Shaping a nanobody against a GHKL domain-containing protein

The surface this nanobody covers is built mostly from beta strands, with loop residues at its margins, and it mixes charged, polar and hydrophobic side chains. It belongs to a GHKL domain-containing protein from Bacteroidota. Every structure and outcome here is computed, and none has been checked by experiment.

Target sequence: MEMLHLKSQVNPHFFFNTLNNLYGLVEKDPKEAQSLILKLSDLMRYSIYEGQNEWVSLESEIDYLRNFVELHKNRYHKKVDVKFDTTINAEGYRIMPLLLILLVENAFKHGVEKLRDNAFVKMELIADDGHISFSIINNYDKEEEETNEPGGIGISNLKRRLEIGYKKKHDLHISKDDETFTAQLTLHKV

Starting nanobody: QVQLAESGGGLVQPGGSLRLSCSASGGILGVFLVGWYRQAPGKQRELVASIKMIFEGKTNYADSVKGRFTISRDNVEKRVYLEMNNLKPEDTAVYYCNAKRGKDEYWGQGTQVTVSS

Structure prediction before any mutation:
């Protein structure tokens, strides 16, 4: 039985836009383009192979997120302030793969991509006592606000996956004020 | 399940100070907001101060306590405090700690603060 995770875990718009960015960079900065090709290859390999697993190491998922962020930062002609702090108190944490990326994609799509300048994304991951908490905050342009619910399709996909892999073992908080969008996902010990 | 316990209440004269403490059994990981509420006899429970538990911990205060009360958190001791200064008789109430995690809300049993000469 083929899982639908690969289709839902791979964002074709991101990969297509990254390839277009690479096309533009080949003449301007070929060493940067080579670096981005390797990062994109690593992301695709992770999505295709590790994304098929029920569980992956937390460290591998964090590495995936950091590579994704680097590729996103290189797409923009504007400065984007991105911070990603992690505090992990023990070895051996496991996580459903390609779960946190849905929150990260949301922050870039609805915040960073729609802001002219001063875009920021802060991320904080804390793993303690068998629990994992991931928090993300981004600014957004209130005048570019969509009519759809906050988070859109990405948040709906996240909630569906949480009901599969973390039924009754998760908390998700989403809030929005005049200038920022905040999400916190806590995954409890299974 | 988060179980909250308040401490630090008591009797104090007008102009005095008290420090309330809120602790949680089962830890506070995943709690995104902690608030102090108060309820005087015959009145509705009202928010006094709140602090976000993520990132820099932004705070919010009711107008009636701004400049006199300070909410803070101690990540090492995993406690949230309410420093109450220049107390007035109208601050007399039962003070409750409130924690929000996901869509759930947890309340403590309350601690009595009485400001009277």
């Amino acid at each position: 039985m083929e899982m639908l995770h690969l289709k839902s875990q791979v964002n074709p718009h991101f990969f297509f836009n990254t390839l277009n960015n690479l096309y533009g960079l080949v003449e301007k900065d070929p060493k940067e383009a080579q670096s981005l090709i390797l990062k994109l290859s690593d992301l695709m390999r992770y999505s295709i192979y590790e994304g098929q697993n029920e569980w992956v190491s937390l460290e591998s998922e964090i590495d995936y997120l950091r590579n994704f962020v680097e590729l996103h930062k290189n797409r923009y002609h504007k400065k984007v302030d991105v911070k990603f702090d992690t505090t992990i108190n023990a070895e051996g944490y496991r996580i459903m793969p390609l779960l946190l990326i849905l929150l990260v994609e949301n922050a870039f799509k609805h915040g960073v991509e729609k802001l002219r300048d001063n875009a920021f994304v802060k991320m904080e991951l804390i793993a303690d006592d068998g629990h994992i908490s991931f928090s993300i905050i981004n600014n957004y342009d209130k005048e570019e606000e969509e009519t759809n619910e906050p988070g859109g399709i990405g948040i709906s996909n996240l909630k569906r996956r949480l009901e599969i892999g973390y039924k009754k073992k998760h908390d998700l908080h989403i809030s929005k004020d005049d200038e920022t969008f905040t999400a916190q996902l806590t995954l409890h010990k299974v | 399940q988060v179980q909250l316990a308040e401490s630090g209440g008591g009797l104090v004269q007008p102009g005095g100070s008290l420090r309330l403490s809120c602790s949680a059994s089962g830890g506070i990981l995943g709690v995104f907001l902690v608030g102090w509420y108060r309820q005087a006899p015959g009145k509705q429970r009202e928010l006094v101060a709140s602090i976000k538990m993520i990132f820099e911990g932004k705070t919010n205060y009711a107008d009636s306590v701004k400049g006199r009360f300070t909410i803070s958190r101690d990540n090492v001791e995993k406690r949230v405090y309410l420093e109450m200064n220049n107390l007035k008789p109208e601050d007399t109430a039962v003070y409750y700690c409130n924690a929000k995690r996901g869509k759930d809300e947890y309340w403590g049993q309350g601690t009595q603060v009485t400001v009277s000469s």

Numbering runs sequentially along each chain, with no antibody scheme. Every substitution is in the binder, and each mutant is built on and compared with the current lead, initially the starting nanobody.

Problem. In the binder's CDR2, F55 lies against target K122, M123, E124, S135, I136 and I137. In CDR3, R101 forms a salt bridge with target D171, and G102 grazes D171, L172 and H173. Is F55→Y/R101→L/G102→R predicted to strengthen or weaken binding?

Solution. It is predicted to weaken it greatly, and no reliable bound arrangement emerges. An added hydroxyl, a lost salt bridge and new bulk at 102 are all possible causes.

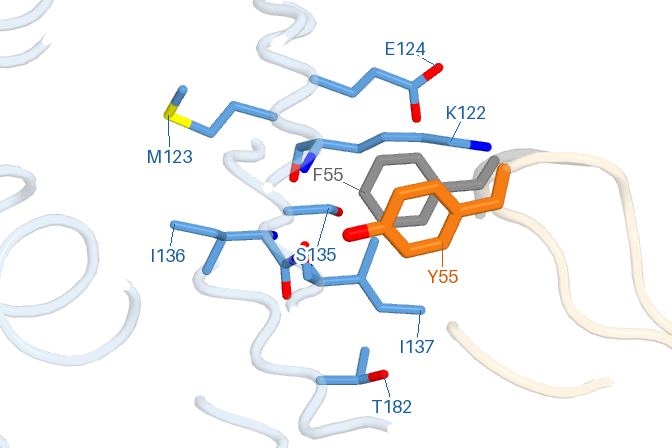
F55→Y overlaid on the earlier pose near target K122, E124 and I137, with the old side chain gray, the new one orange and target residues blue. These views use one predicted model apiece and draw its polar contacts as dashes; some don't hold up in repeat predictions, and the text doesn't count them.

Problem. Binder I54 in CDR2 rests on target S135, R101 pairs with target D171, and K103 in CDR3 has no lasting contact. Is predicted binding diminished in I54→R/R101→T/K103→N?

Solution. No, it is enhanced, and this becomes the current lead. R54 still rests on S135. T101, N103 and the G102 backbone all hydrogen-bond to D171, and N103 also bonds to the target's H170 backbone. The binder's L29 backbone gains a bond to target Q184, and binder D104 no longer sits near the like-charged D171. The polar network plausibly outweighs the lost salt bridge, though no single substitution can be credited.

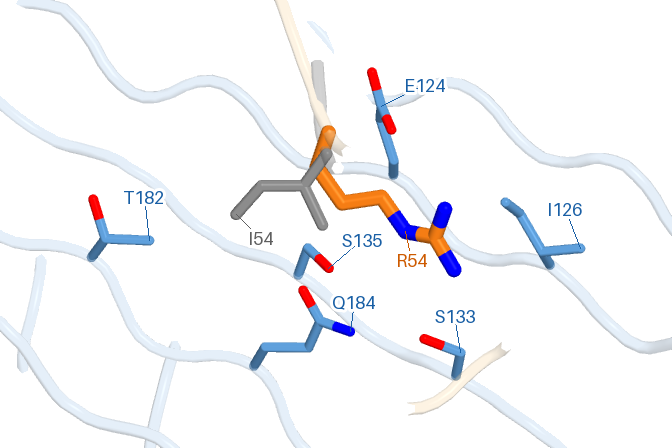
I54→R near target I126, S133, S135 and Q184.

Problem. Binder F32 in CDR1 leans on target H173, while F55 fills its patch and has a backbone hydrogen bond to target E124. What does F32→Y/F55→Y do to predicted binding?

Solution. It impairs it severely, leaving no dependable model of the complex. Both mutants carrying Y55 have fared badly, hinting that a hydroxyl fits poorly there, but neither tests it alone.

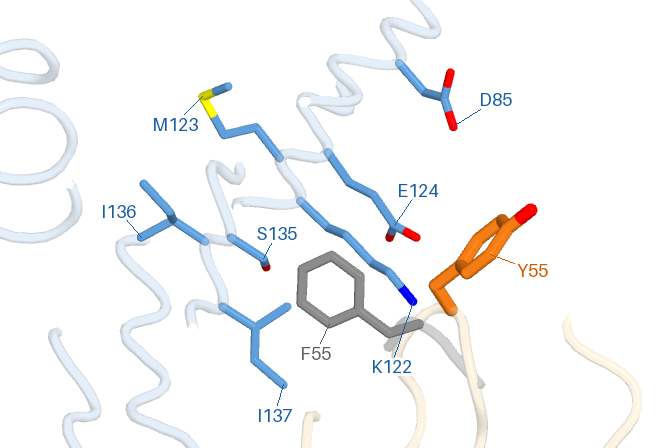
F55→Y overlaid on the earlier pose near target K122, E124, S135 and I137.

Problem. Binder L29 in CDR1 touches target H131 and S133, F32 touches H173, and D104 in CDR3 has no persistent partner. Is L29→G/F32→T/D104→N a predicted upgrade over the current lead?

Solution. No, it is a large downgrade, with no convincing placement on the target. Stripping two large hydrophobic side chains from CDR1 probably costs too much packing.

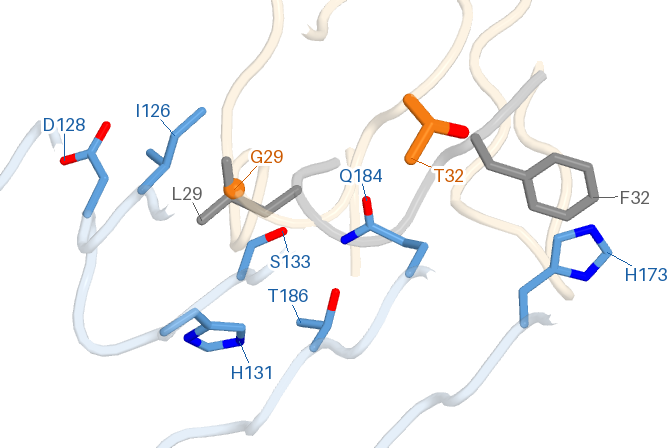
L29→G/F32→T near target H131, S133 and H173.

Problem. Binder F32 meets target H173, K58 in CDR2 forms a salt bridge with target D177, and the G102 backbone bonds to D171. Suppose someone swaps in F32→L/K58→R/G102→L. Would predicted binding improve?

Solution. No, it falls steeply, and the docking becomes uncertain. Arginine preserves the charge at 58, so the lost ring at 32 and the bulk at 102 are likelier suspects.

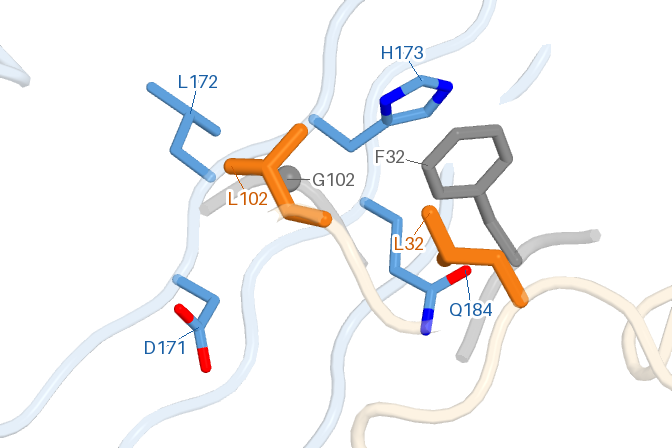
G102→L/F32→L near target D171, L172 and H173.

Problem. Binder F32 sits against target H173, and R54 against target S135. Is F32→S/R54→L expected to strengthen or weaken binding?

Solution. It is expected to weaken it sharply, with no trustworthy bound structure. Position 54 held a hydrophobic isoleucine in the starting design, so suspicion falls more on serine, which cannot supply a ring's broad face.

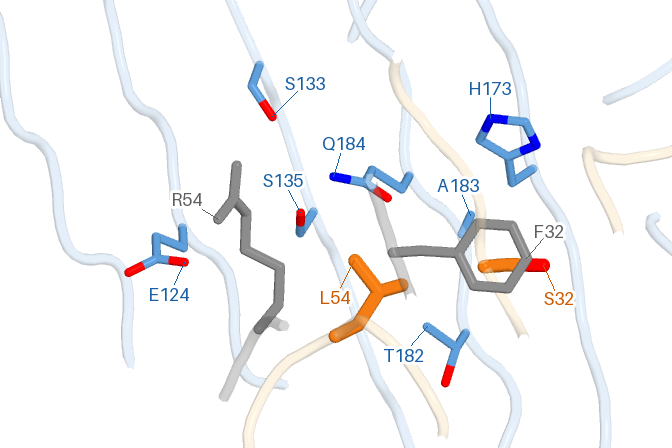
R54→L/F32→S near target S133, S135 and H173.

Problem. Binder F55 spans two target strands, K122 to E124 and S135 to I137. Is predicted binding diminished in F55→L?

Solution. Yes, greatly, and the nanobody has no clear position on the target. This lone substitution shows that hydrophobicity is insufficient here. The patch seems to need the size and flat shape of phenylalanine.

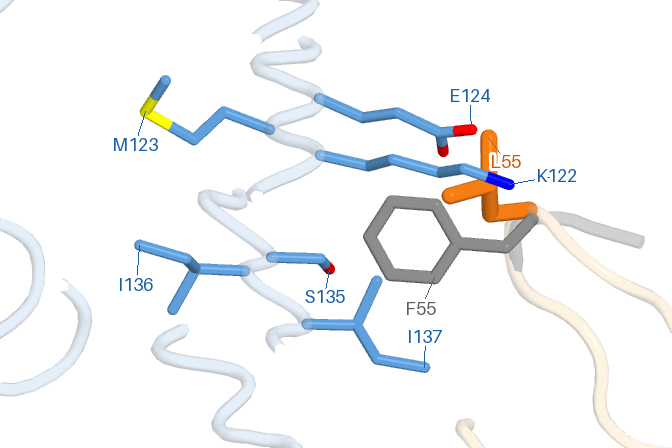
F55→L overlaid on the earlier pose near target K122 to E124 and S135 to I137.

Problem. Binder G30 in CDR1 only brushes target D171, Q184 and T186, while R54 lies on S135. How does G30→D/R54→G affect predicted binding?

Solution. It impairs it heavily, and no credible complex results. Aspartate may be repelled by D171, and glycine removes all side-chain packing at 54. Either could be responsible.

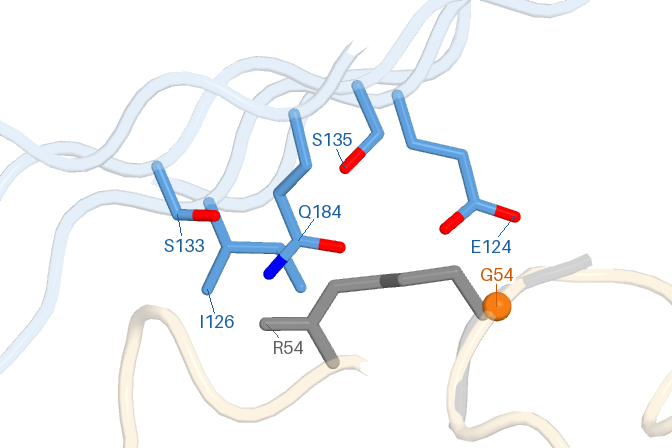
R54→G overlaid on the earlier pose near target I126, S133 and S135.

Problem. Binder E56 in CDR2 forms a salt bridge with target K122. Is E56→D a predicted upgrade over the current lead?

Solution. No, it is a sideways move, and the lead keeps E56. The shorter aspartate makes the same salt bridge, presumably because the flexible lysine can reach either acid.

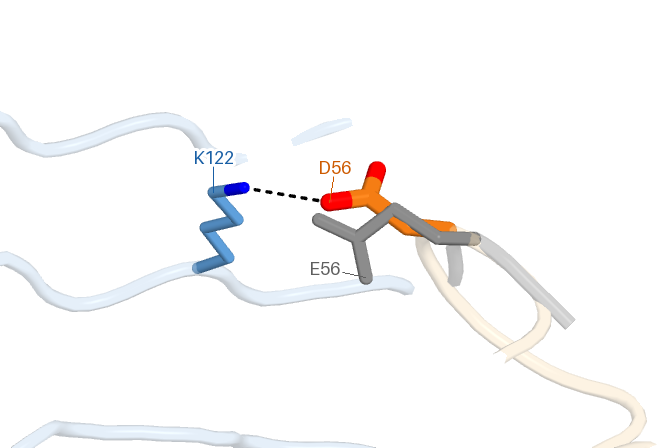
E56→D beside target K122.

Problem. The ring of binder F32 rests on target H173. Suppose someone swaps in F32→L alone. Would that be an upgrade for predicted binding?

Solution. No, it is a large downgrade, and the bound arrangement is no longer well defined. The histidine apparently favors an aromatic partner. This substitution could by itself account for the earlier F32→L/K58→R/G102→L result.

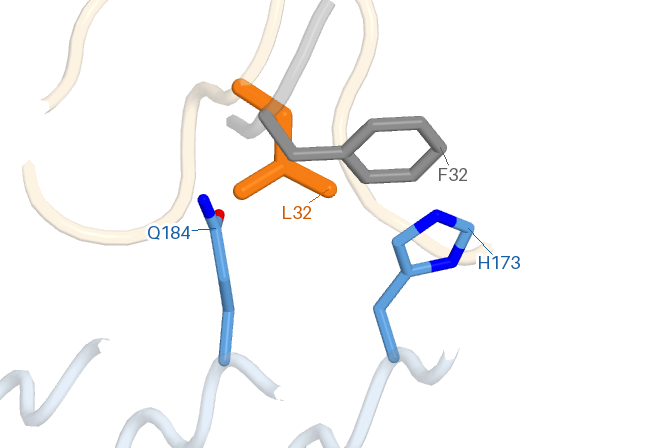
F32→L near target H173 and Q184.

Problem. Binder G102 hydrogen-bonds through its backbone to target D171. Is G102→T predicted to strengthen or weaken binding?

Solution. It is predicted to weaken it considerably. T102 bonds to the target's L172 backbone, but T101 loses its bond to D171, and N103 loses its bond to the H170 backbone and its own backbone bond to D171. Glycine probably allows a close approach or loop shape that supports its neighbors, and one new bond does not repay the disruption.

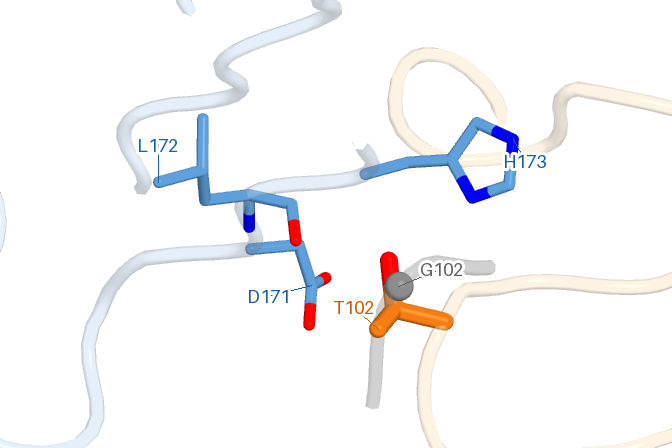
G102→T near target D171, L172 and H173.

Problem. Binder L29 contacts target H131 and S133, with a backbone bond to Q184. F32 contacts H173, and D104 has no regular partner. Is predicted binding diminished in L29→H/F32→L/D104→S?

Solution. Yes, drastically, with no reliable fit to the target. Since F32→L does comparable damage alone, we learn little about the other two substitutions.

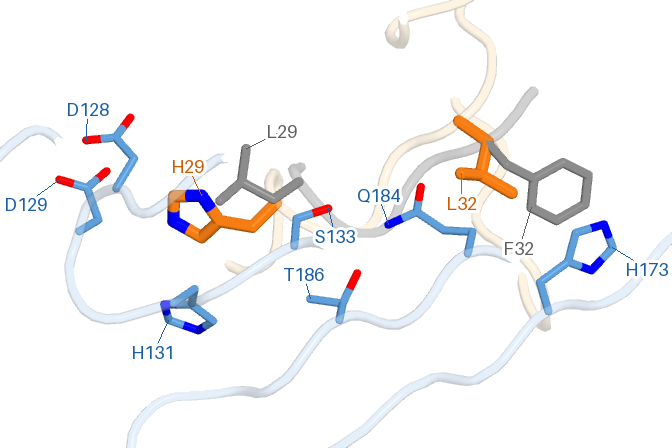
L29→H/F32→L near target H131, S133 and H173.

Problem. Binder E56 pairs with target K122, while N103 lies against target D171 and hydrogen-bonds to it and to the H170 backbone. What does E56→N/N103→G do to predicted binding?

Solution. It impairs it badly, and the complex cannot be placed with confidence. One substitution removes a charge and the other a hydrogen-bonding side chain, and their shares cannot be separated.

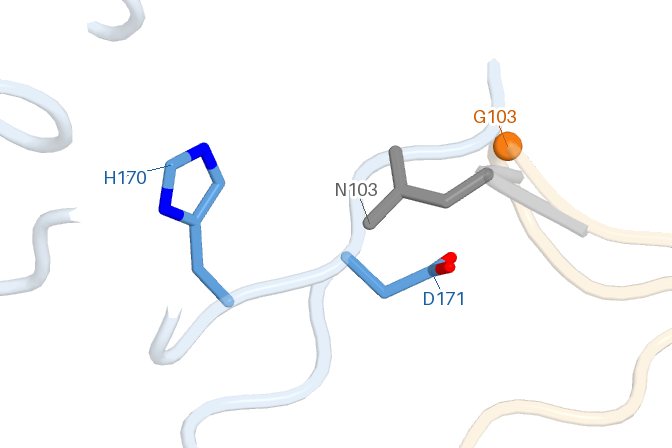
N103→G overlaid on the earlier pose beside target H170 and D171.

Problem. Binder G30 makes only glancing contact with target D171, Q184 and T186. Is G30→T a predicted upgrade over the current lead?

Solution. Yes, and it becomes the new lead. T30 settles against D171 and T186, and the binder's L29 and V31 backbones gain hydrogen bonds to T186 and Q184, respectively. R54 gives up packing on S135 and gains a bond to target S133. A small, neutral side chain likely fills spare room and steadies CDR1 against the strand.

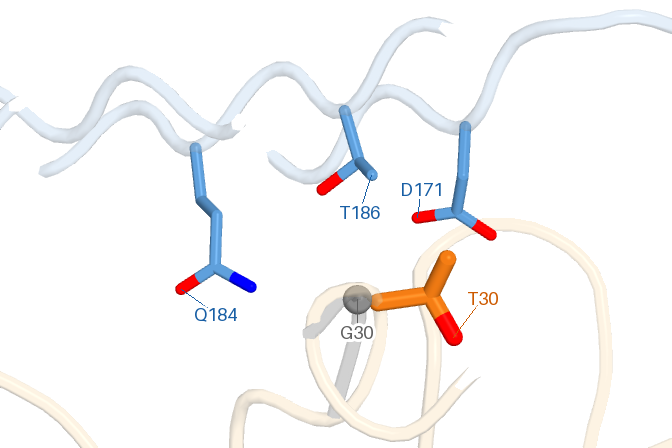
G30→T near target D171, Q184 and T186.

Problem. In CDR1, binder G27 skims target H131 and the V31 backbone bonds to Q184. R54 now bonds to S133 and S135 and leans on Q184. Suppose someone swaps in G27→V/V31→A/R54→P. Would predicted binding improve?

Solution. No, it drops a long way, without a dependable bound structure. Proline cannot make arginine's hydrogen bonds and may distort CDR2, though the CDR1 substitutions could also contribute.

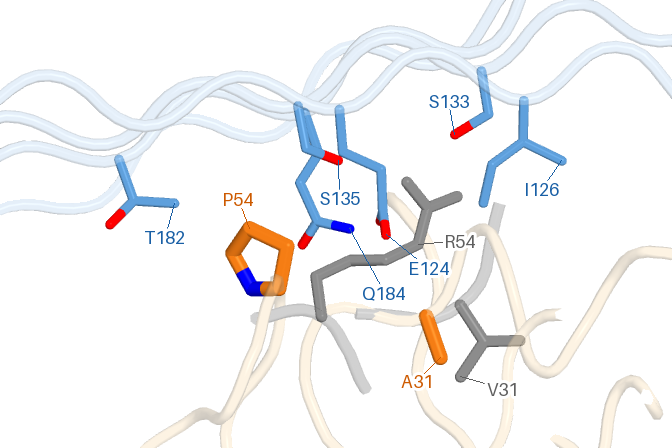
R54→P/V31→A near target S133, S135 and Q184.

Problem. Binder L29 now lies on target I126, D128 and S133, with backbone bonds to Q184 and T186, while T30 touches D171 and T186. Is L29→K/T30→V expected to strengthen or weaken binding?

Solution. It is expected to weaken it greatly, and the placement becomes unreliable. Despite the nearby D128, lysine may pay for burying a charge against I126. Valine keeps threonine's shape but lacks a hydroxyl, which may matter beside polar residues.

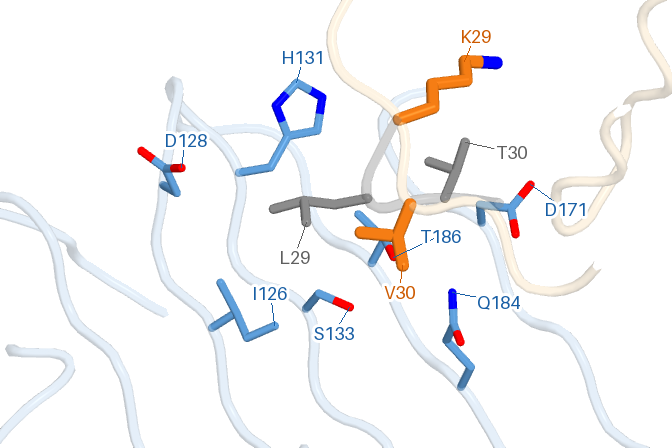
L29→K/T30→V overlaid on the earlier pose near target I126, D128, D171 and T186.

Problem. Binder G27 lightly touches target H131, and F32 rests on target H173. Is predicted binding diminished in G27→P/F32→Y?

Solution. No, it is enhanced, and this mutant takes the lead. P27 sits against H131, Y32 keeps the contact with H173, and R54 gains packing on I126 while losing its bond to S135. Proline may stiffen CDR1 while tyrosine preserves the ring, but neither is tested alone. Tolerance of Y32 here points toward Y55 as the trouble in F32→Y/F55→Y.

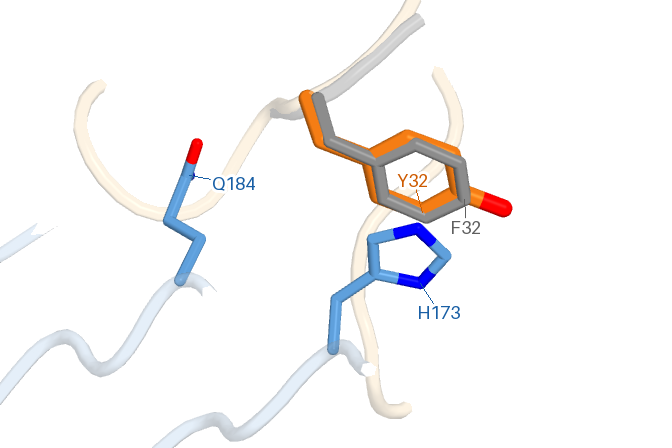
F32→Y near target H173 and Q184.

That last mutant is the best overall, with a confidently modelled interface and far better predicted binding than the start. It carries G27→P/G30→T/F32→Y/I54→R/R101→T/K103→N.

Final nanobody: QVQLAESGGGLVQPGGSLRLSCSASGPILTVYLVGWYRQAPGKQRELVASIKMRFEGKTNYADSVKGRFTISRDNVEKRVYLEMNNLKPEDTAVYYCNAKTGNDEYWGQGTQVTVSS

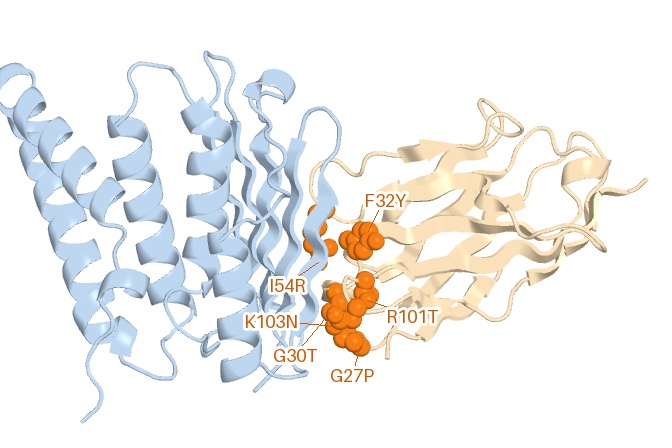
The final complex, with the target pale blue, the binder pale orange and side chains that differ from the start as orange spheres.

What does this target want from a binder? The predictions favor two aromatic anchors: phenylalanine at binder 55, across target K122 to E124 and S135 to I137, and phenylalanine or tyrosine at binder 32, against target H173. Around target D171 they favor neutral hydrogen-bonding residues flanking a glycine, as in binder T101, G102 and N103. In CDR1 they favor a small threonine at 30, with nearby backbone bonds to target Q184 and T186.

Binder P27 on target H131, L29 on I126 and its neighbors, and R54 reaching S133 also suit the modelled interface, though none is tested alone. Either acid serves at binder 56, and the final model does not show its salt bridge.

The predictions argue most clearly against leucine at either aromatic anchor and threonine at 102. Tyrosine at 55, larger residues at 102, replacing L29 and stripping the side chain from 54 or 103 also look unfavorable, but that evidence comes only from combined substitutions.